Designing an antibody against a dTDP-4-dehydrorhamnose 3,5-epimerase

The antibody covers a patch of loops and short helices near the C-terminal end of this Spirochaetales enzyme, where hydrophobic side chains lie among charged and polar ones.

Target: MPFTFTPGPLAGLVLIEPRRFPDGRGWFQEGYKRSDFVQAGIRENFVQDNLSRSSKGTLRGLHFQKGASAQGKLVSVLAGAVWDVAVDIRPDSPTKGQWFGVELTADLPRLFYIPPGFAHGFVALQDDTLYNYKCTAEYHKASEGGIVWNDLTLAIKWPLTEVQVSDKDGVLPTWKEFWS

Starting antibody Fv: VH: DVQLQESGPSLVKPSQTLSLTCSVTGDSDTNSAWSWIRKFPGNRLEYMGYVLISGKTKYNPSLKSRISITRDTSKNQYYLDLNSVTTEDTATYYCANLANIYWGQGTLVTVSA VL: DIVLTQSPATLSVTPGNSVSLSCRASQSVINQLHWYQQKSHESPRLLIKFASQRLSGIPSRFSGSGSGTDFTLSINSVETEDFGMYFCQQRYNKPFTFGGGTKLEIK

Co-folded model of the target and the binder:
């Protein structure tokens, strides 16, 4: 099997370990294969890929899209490392308001699938972190939403105290404001 | 270059509403929010609140719903209304972008009978 | 609200000497502390973001340090153009708050 799929602690989250084939020049791995992902229950089409390069401490999130433009995301790290966070924002979920964070690195290859219905963010743990995620819906500005990264109700335990947050992300709604 | 300028009355009587306009010209950050900050005699600064491009606002609780910040994006103008003013609202009022990189020149408003 | 206490209130210095300005927060703001300069008859000017990150165009003689509750703005070899007010601001929790300021003046 070129991929091992492990359910995450919140329903719908999946951790994926790709098989890596080393040789004397480096290694090869498959990064995504639709048939294997469909067989594992990840049936959505990925229609947009996003890339970013970030310095250590760059924190982006927590973001989602509402309604018909809601996104599932498949996250991987091509260089460096992140702490990647998903927050359950599904209104009828028994784990609504719970979050899961995971370290993703280029050197220990693991992908993280986040289905629609989660708010998503990350912090770069190293300089020159090259971050990729595939999305199941295209960017739709009018559907954008978010929750502030340091919300006291969610109480996400970010592993760094020196972070850079965009001004837009710093003024996202709190958890309580989002549901009010 | 982005430029901000406050305008409005320099004198307001107690119990009246203080109303100011922030006019923005030049290239602006389309994702920016706009804020009002005031500086009291004695150099104390107070962050009053902001309005997002979506129209959503957040206000300093110290202003106890006396404050309203609104916008007219077609005119690229942002407005401050502060109700029921007292002499303690005498200050220099600034508008600034959310990042507080671009500031207006400030306008002194005196609240006096 | 998070209270920021700046000290000293006034600092007199001869040009060419170095100074340090203090800002203490009533609770941790991690690195979400920013420094502004305001000269007479001017609007505030952002100098330092995130405790230590100097904005483009700010002279290298300005530097910031600290995290948590204790922060310092340092000016090496003060120049005559540096005299004025200096404010810290936290943007960790709303409402955003400023310190009471330090006046830097010629000795």
């Amino acid at each position: 099997m070129p991929f091992t799929f492990t359910p995450g602690p919140l329903a719908g989250l999946v951790l994926i370990e790709p098989r890596r084939f080393p040789d004397g020049r480096g290694w090869f791995q498959e990064g995504y294969k639709r048939s294997d992902f469909v067989q594992a229950g990840i049936r959505e089409n990925f229609v947009q890929d996003n890339l970013s390069r970030s310095s250590k401490g760059t924190l982006r999130g927590l973001h989602f899209q509402k309604g018909a433009s809601a996104q599932g995301k498949l996250v991987s790290v091509l260089a460096g490392a992140v702490w990647d966070v998903a927050v359950d924002i599904r209104p009828d979920s028994p784990t609504k308001g719970q979050w899961f964070g995971v370290e993703l690195t280029a050197d220990l290859p693991r992908l993280f699938y986040i289905p629609p219905g989660f708010a998503h963010g990350f912090v770069a743990l190293q300089d020159d972190t090259l971050y990729n995620y595939k999305c199941t819906a295209e960017y739709h500005k009018a559907s954008e939403g978010g929750i502030v990264w340091n919300d006291l109700t969610l109480a996400i335990k970010w592993p760094l105290t020196e972070v850079q947050v965009s001004d837009k992300d710093g003024v996202l709604p709190t958890w309580k404001e989002f549901w009010s | 270059d982005v430029q901000l300028q406050e305008s409005g009355p320099s004198l307001v009587k107690p119990s009246q509403t203080l109303s100011l306009t922030c006019s923005v010209t030049g290239d602006s950050d389309t994702n920016s929010a706009w804020s009002w900050i005031r500086k009291f005699p004695g150099n104390r600064l107070e962050y009053m609140g902001y309005v997002l491009i979506s129209g959503k606002t957040k206000y300093n609780p110290s202003l106890k719903s006396r404050i309203s910040i609104t916008r007219d994006t077609s005119k690229n103008q942002y407005y401050l209304d502060l109700n029921s003013v007292t002499t303690e609202d005498t200050a220099t009022y600034y508008c600034a972008n959310l990042a507080n990189i671009y500031w207006g020149q400030g306008t002194l408003v005196t609240v006096s009978a | 609200d998070i209270v920021l206490t700046q000290s000293p209130a006034t600092l007199s210095v001869t040009p060419g000497n170095s100074v340090s300005l203090s800002c203490r927060a009533s609770q941790s703001v991690i690195n979400q502390l920013h420094w502004y300069q305001q000269k007479s008859h001017e609007s505030p000017r952002l100098l330092i973001k995130f405790a230590s990150q100097r904005l483009s165009g700010i002279p290298s003689r300005f530097s910031g340090s600290g995290s948590g509750t204790d922060f310092t703005l340092s000016i090496n070899s003060v120049e005559t153009e540096d005299f004025g007010m200096y404010f810290c601001q936290q943007r960790y929790n709303k409402p955003f708050t400023f310190g009471g300021g330090t006046k830097l003046e010629i000795k």

Heavy- and light-chain residues carry the prefixes H: and L:, target residues carry none, and numbering is sequential along each chain. All structures and effects on binding here come from computation, not experiment.

In the starting design, our first lead, H:Y50, H:L98, L:K94 and L:F96 surround V171. L:K49 and L:R91 form salt bridges with D167, as H:K58 does with E177. The light-chain loops also cover W149, N150 and the stretch from T161 to V165.

We begin with L:K49Q + L:F96L, which is predicted to weaken binding greatly. The pair removes a charge facing D167 and an aromatic ring against V171. The resulting pose is too uncertain to show which loss matters.

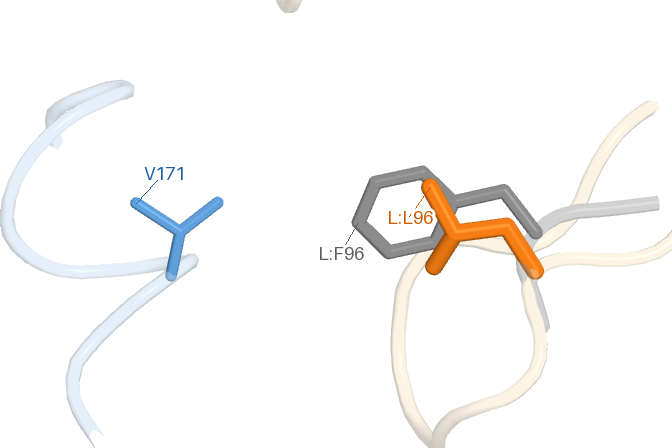
L:F96L near V171, with the old side chain in gray, the new one in orange and the target in blue. Here and below, any dashes link polar atoms that lie close in one sampled model; the text goes by what most predictions agree on, which may be fewer bonds.

H:L98V + L:F50M + L:Q53S + L:F96Y ranks far worse than the current lead. The original residues touch D167, V171, Q164 and V165, but the variant cannot be placed reliably, so no single replacement can be blamed.

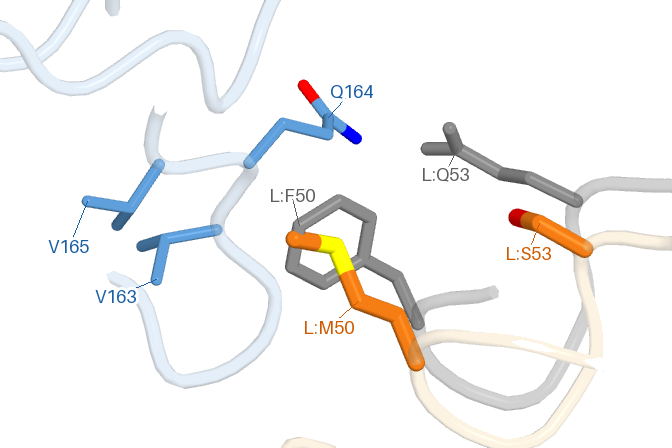
L:F50M and L:Q53S beside V163, Q164 and V165.

L:N93L is predicted to improve binding and becomes the current lead. In CDR-L3, asparagine and leucine both only graze N150, while L:Q53 slips away from Q164. These contacts do not explain the gain.

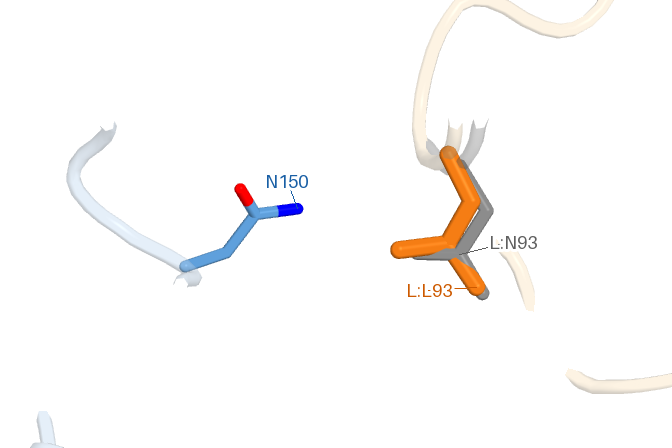
L:N93L next to N150.

On its own, L:F96L is predicted to be strongly deleterious. Phenylalanine rests against V171, whereas leucine finds no lasting partner, and the salt bridge from L:K49 to D167 also disappears. The broad ring probably fills a space that the smaller, branched side chain cannot.

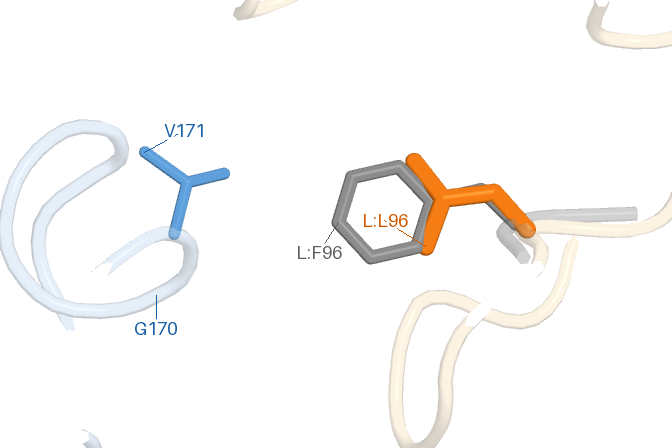
L:F96L near G170 and V171.

L:F50W + L:Y92F ranks worse. In CDR-L2, tryptophan keeps Q164 but misses V165. In CDR-L3, phenylalanine retains W149 and the backbone hydrogen bond to N150, yet no longer nestles against N150. Staying aromatic does not guarantee the same fit.

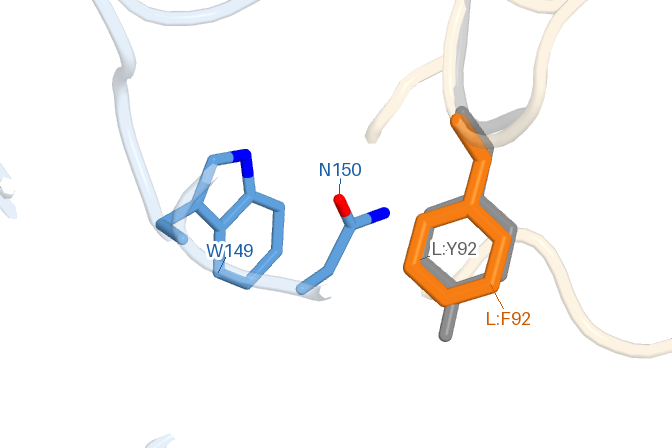
L:Y92F beside W149 and N150.

With H:N31D + L:I30Q, binding is predicted to strengthen, and both replacements are carried forward. The aspartate in CDR-H1 gives up the asparagine's hydrogen bond to K141, the glutamine in CDR-L1 lies against T161 as isoleucine did, and L:Q53 returns to Q164. That exchange offers no clear reason for the improvement.

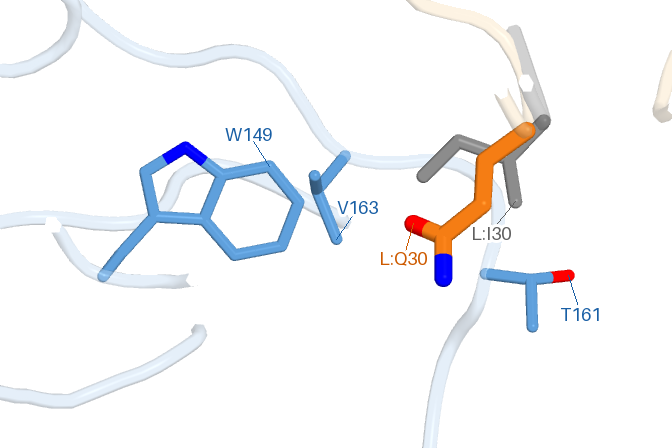
L:I30Q among W149, T161 and V163.

H:T30D + H:A33V + H:L98E + H:I101G is predicted to be beneficial and becomes the current lead. H:D30 makes a salt bridge with K141, and H:V33 reaches D167 and V171, where threonine and alanine had no persistent contacts. H:E98 gives up leucine's hold on those same two residues, and H:101 stays off the target.

Nearby, H:D31 now pairs with K168 and H:N100 hydrogen-bonds to D167, although L:Q53 lies less closely against Q164. Acids facing the target's lysines and a valine beside V171 plausibly help, but the credit belongs to the whole set.

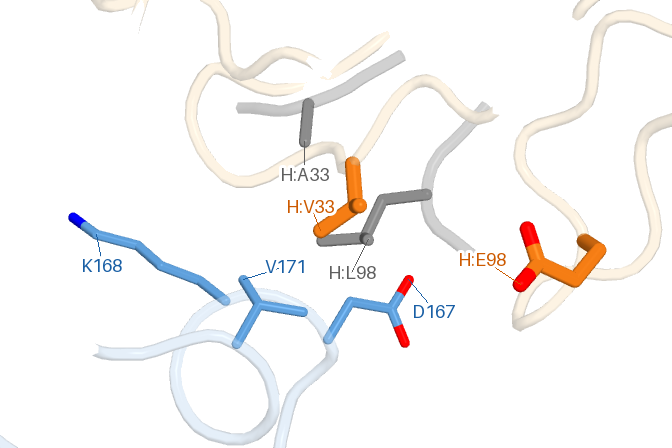
H:A33V and H:L98E near D167, K168 and V171.

A large drop in binding is predicted for H:V33I + H:L52R + H:N100H + L:N31Y. Each replacement adds bulk, at positions near V171, D167 or E162, and L:N31 had also supplied a hydrogen bond to the V163 backbone. Crowding is possible, but there is no dependable pose to confirm it.

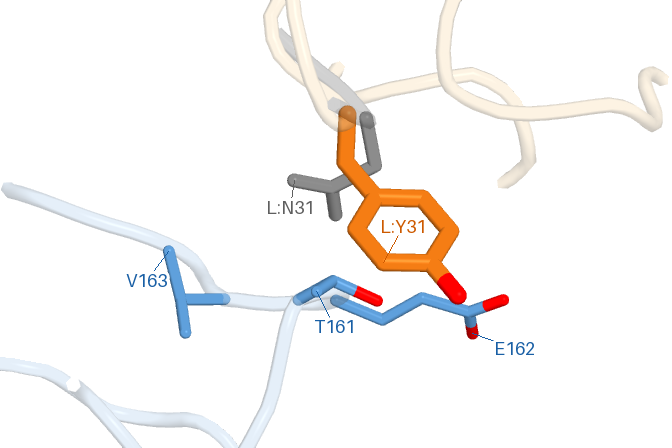
L:N31Y near T161, E162 and V163, with the variant laid onto the earlier design's pose.

L:F50S + L:Y92Q is predicted to impair binding severely. Serine loses the ring's contacts with Q164 and V165. Glutamine hydrogen-bonds to N150 and reaches L152 but leaves W149, and packing at K141, T161 and E162 loosens too. New polar contacts seem a poor trade for these aromatic surfaces.

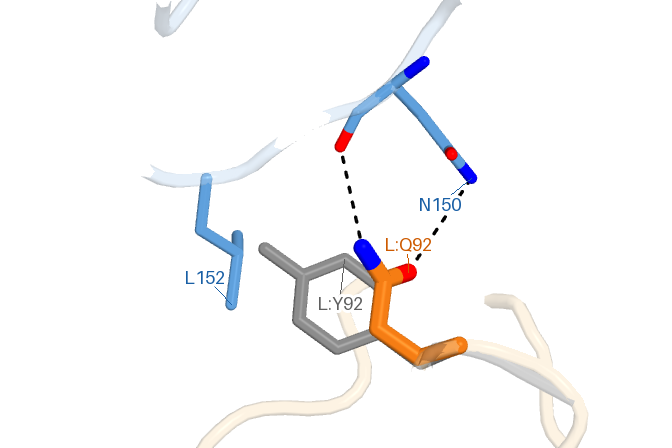
L:Y92Q beside N150 and L152, with the old binder laid onto the new pose.

H:A99W + H:N100F + L:K49L + L:L93F ranks much worse. In CDR-H3, tryptophan spreads over V165, S166 and D167, which alanine hardly reached, but phenylalanine cannot keep the hydrogen bond from H:N100 to D167. Both light-chain positions lose their faint contacts, and L:K94 parts from E177. Although L:R91 gains a salt bridge to D167, the added hydrophobic bulk may be poorly suited to the surroundings of this charge.

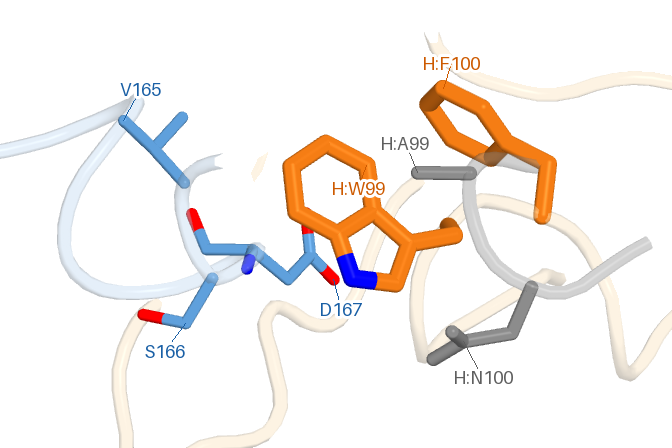
H:A99W and H:N100F along V165, S166 and D167.

Weaker binding is predicted for H:N100L + L:F96M. Leucine is about the size of asparagine but has no amide to hydrogen-bond with D167. Flexible methionine only brushes V171, again suggesting that L:96 is best filled by phenylalanine, though the two effects cannot be separated.

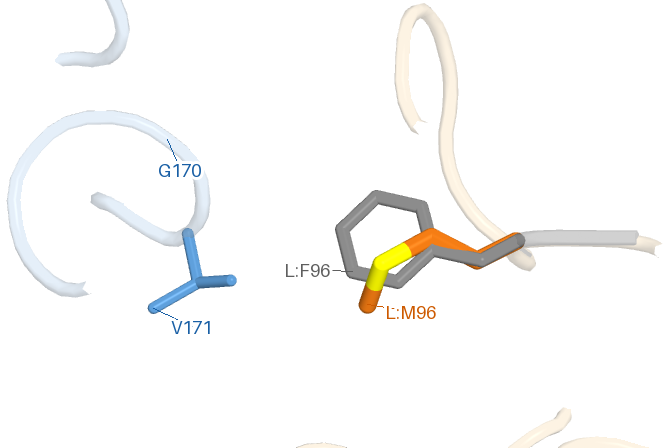
L:F96M near G170 and V171.

H:D30E + H:A99N + L:F50L + L:K94W is predicted to be deleterious. Glutamate preserves the salt bridge to K141, and asparagine adds a hydrogen bond to D167. However, leucine misses V165, and tryptophan forfeits both the lysine's salt bridge to E177 and its hydrogen bonds to the V171 and L172 backbone. H:D31 also trades its salt bridge with K168 for a backbone hydrogen bond. The losses apparently outweigh the gains.

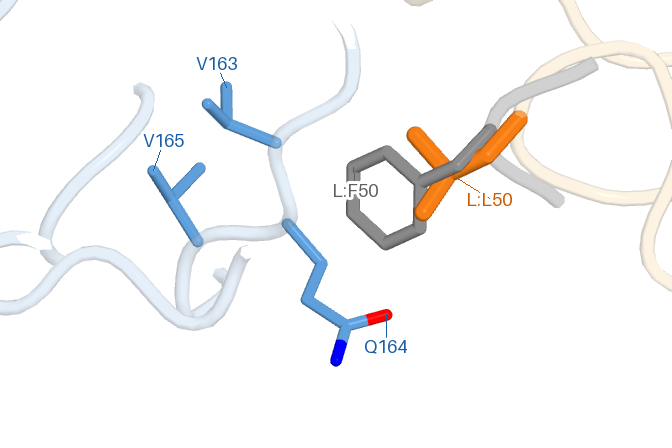
L:F50L beside V163, Q164 and V165.

L:Q53A + L:Y92N also ranks worse. Alanine drops the hydrogen bond to Q164. Asparagine hydrogen-bonds to N150 but lacks tyrosine's packing against it and W149, while L:Q30 shifts from T161 to W149. As with glutamine at L:92, a small amide seems an incomplete substitute for the ring.

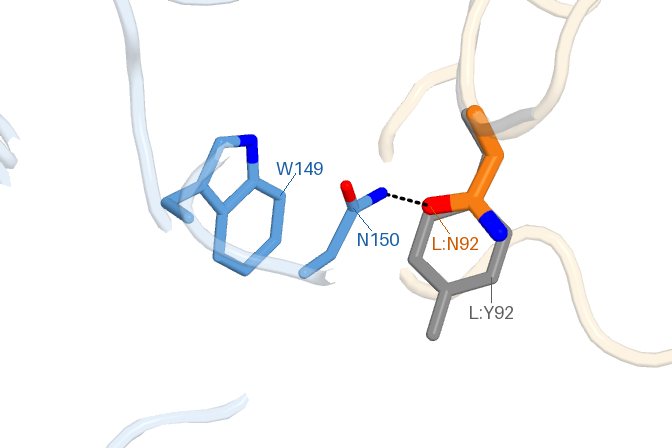
L:Y92N beside W149 and N150.

H:V33A + H:Y50R + L:Y92N + L:K94D is predicted to weaken binding sharply. It alters much of the rim around V171, removes the ring next to W149 and puts an acid where lysine paired with E177. Charge repulsion may contribute, but the pose is too uncertain to tell.

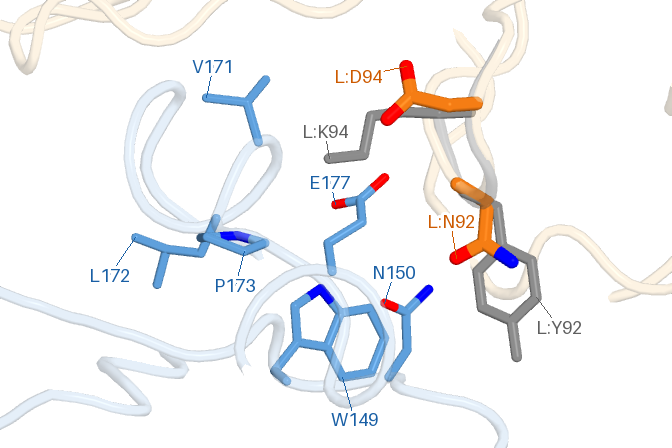
L:Y92N and L:K94D near W149, N150, V171, L172, P173 and E177, with the variant laid onto the earlier design's pose.

The single replacement H:V33L is predicted to impair binding. Leucine still touches D167 and V171, and L:R91 gains a salt bridge to D167. However, H:Y50 loses its hydrogen bond to the V171 backbone, and packing at K141 and T161 falls away. The longer side chain probably nudges the antibody out of its close fit.

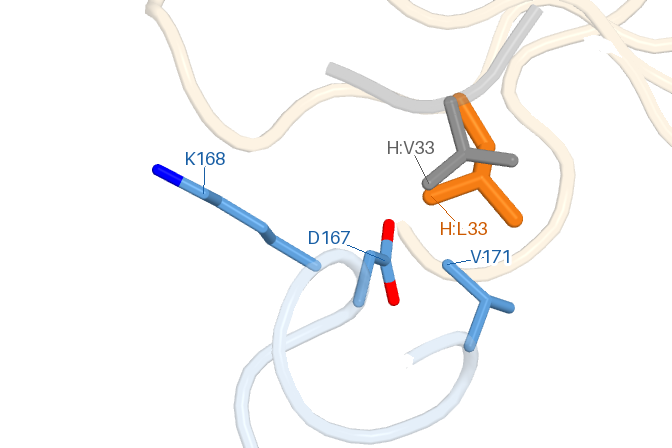
H:V33L against D167, K168 and V171.

H:D30T + H:V33I + H:G101L + L:Q30E ranks far worse. Threonine gives up the salt bridge to K141, glutamate only skims W149 and T161, and H:101 remains out of contact. Isoleucine keeps valine's partners, but H:N100 loses D167 and L:Y92 loses W149. The missing charge pair and extra bulk at H:33 are both plausible causes.

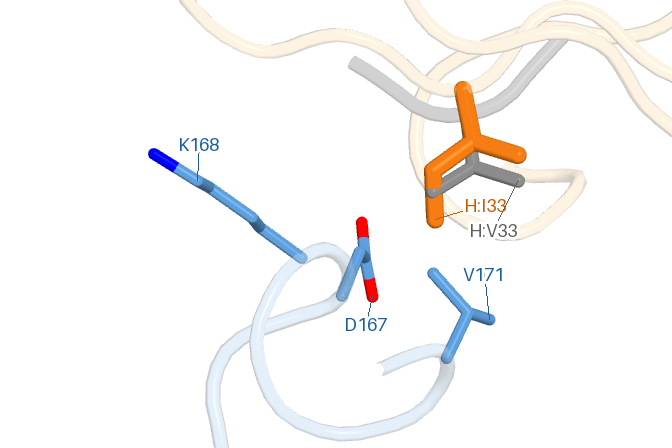
H:V33I against D167, K168 and V171.

L:Q53T is predicted to be neutral, so the current lead stays. Threonine does not keep glutamine's hydrogen bond to Q164, which suggests that this bond contributes little.

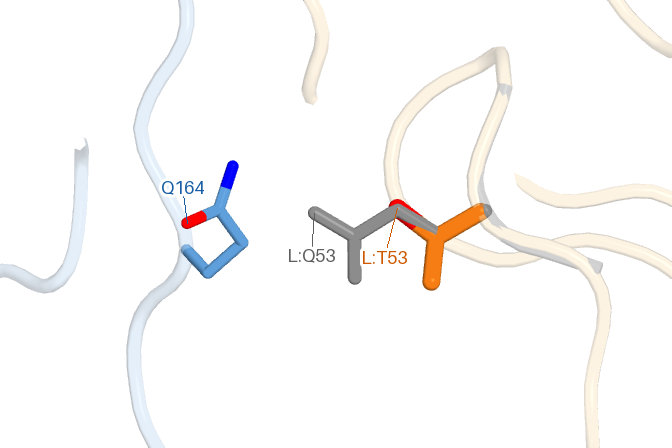
L:Q53T near Q164.

The best design overall carries H:T30D + H:N31D + H:A33V + H:L98E + H:I101G + L:I30Q + L:N93L. It ranks far better than the start, and its interface is predicted with confidence.

Final Fv: VH: DVQLQESGPSLVKPSQTLSLTCSVTGDSDDDSVWSWIRKFPGNRLEYMGYVLISGKTKYNPSLKSRISITRDTSKNQYYLDLNSVTTEDTATYYCANEANGYWGQGTLVTVSA VL: DIVLTQSPATLSVTPGNSVSLSCRASQSVQNQLHWYQQKSHESPRLLIKFASQRLSGIPSRFSGSGSGTDFTLSINSVETEDFGMYFCQQRYLKPFTFGGGTKLEIK

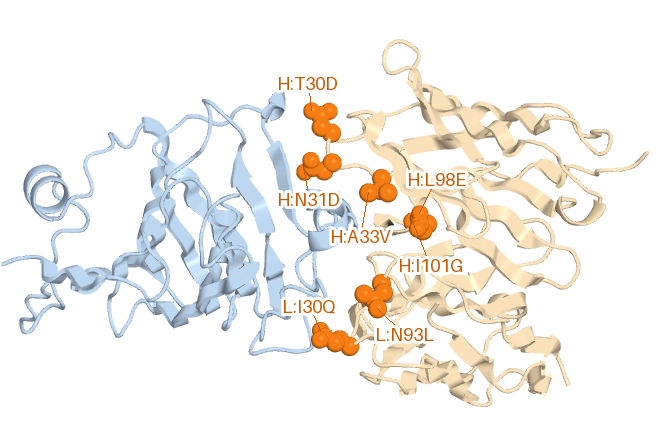
The final complex, with the target in pale blue, the antibody in pale orange and side chains that differ from the start as orange spheres.

For this target, the predictions favor a snug enclosure of V171 by phenylalanine at L:96, tyrosine at H:50 and a compact valine at H:33. Single replacements give the firmest evidence here, arguing against leucine at either L:96 or H:33. They also support leucine at L:93, for reasons that remain unclear, and show some freedom at L:53.

The remaining preferences rest on combined replacements or on the modelled contacts. They favor phenylalanine at L:50 across Q164 and V165, tyrosine at L:92 against W149 and N150, and amides at L:31 and L:32 for the V163 backbone. The target's charges are best met by acids at H:30 and H:31 for K141 and K168, lysines at H:58 and L:94 for E177, and asparagine at H:100 for D167. Avoid trading the aromatic rings for small polar groups, putting hydrophobic residues in place of H:N100, or removing the positive charge at L:94.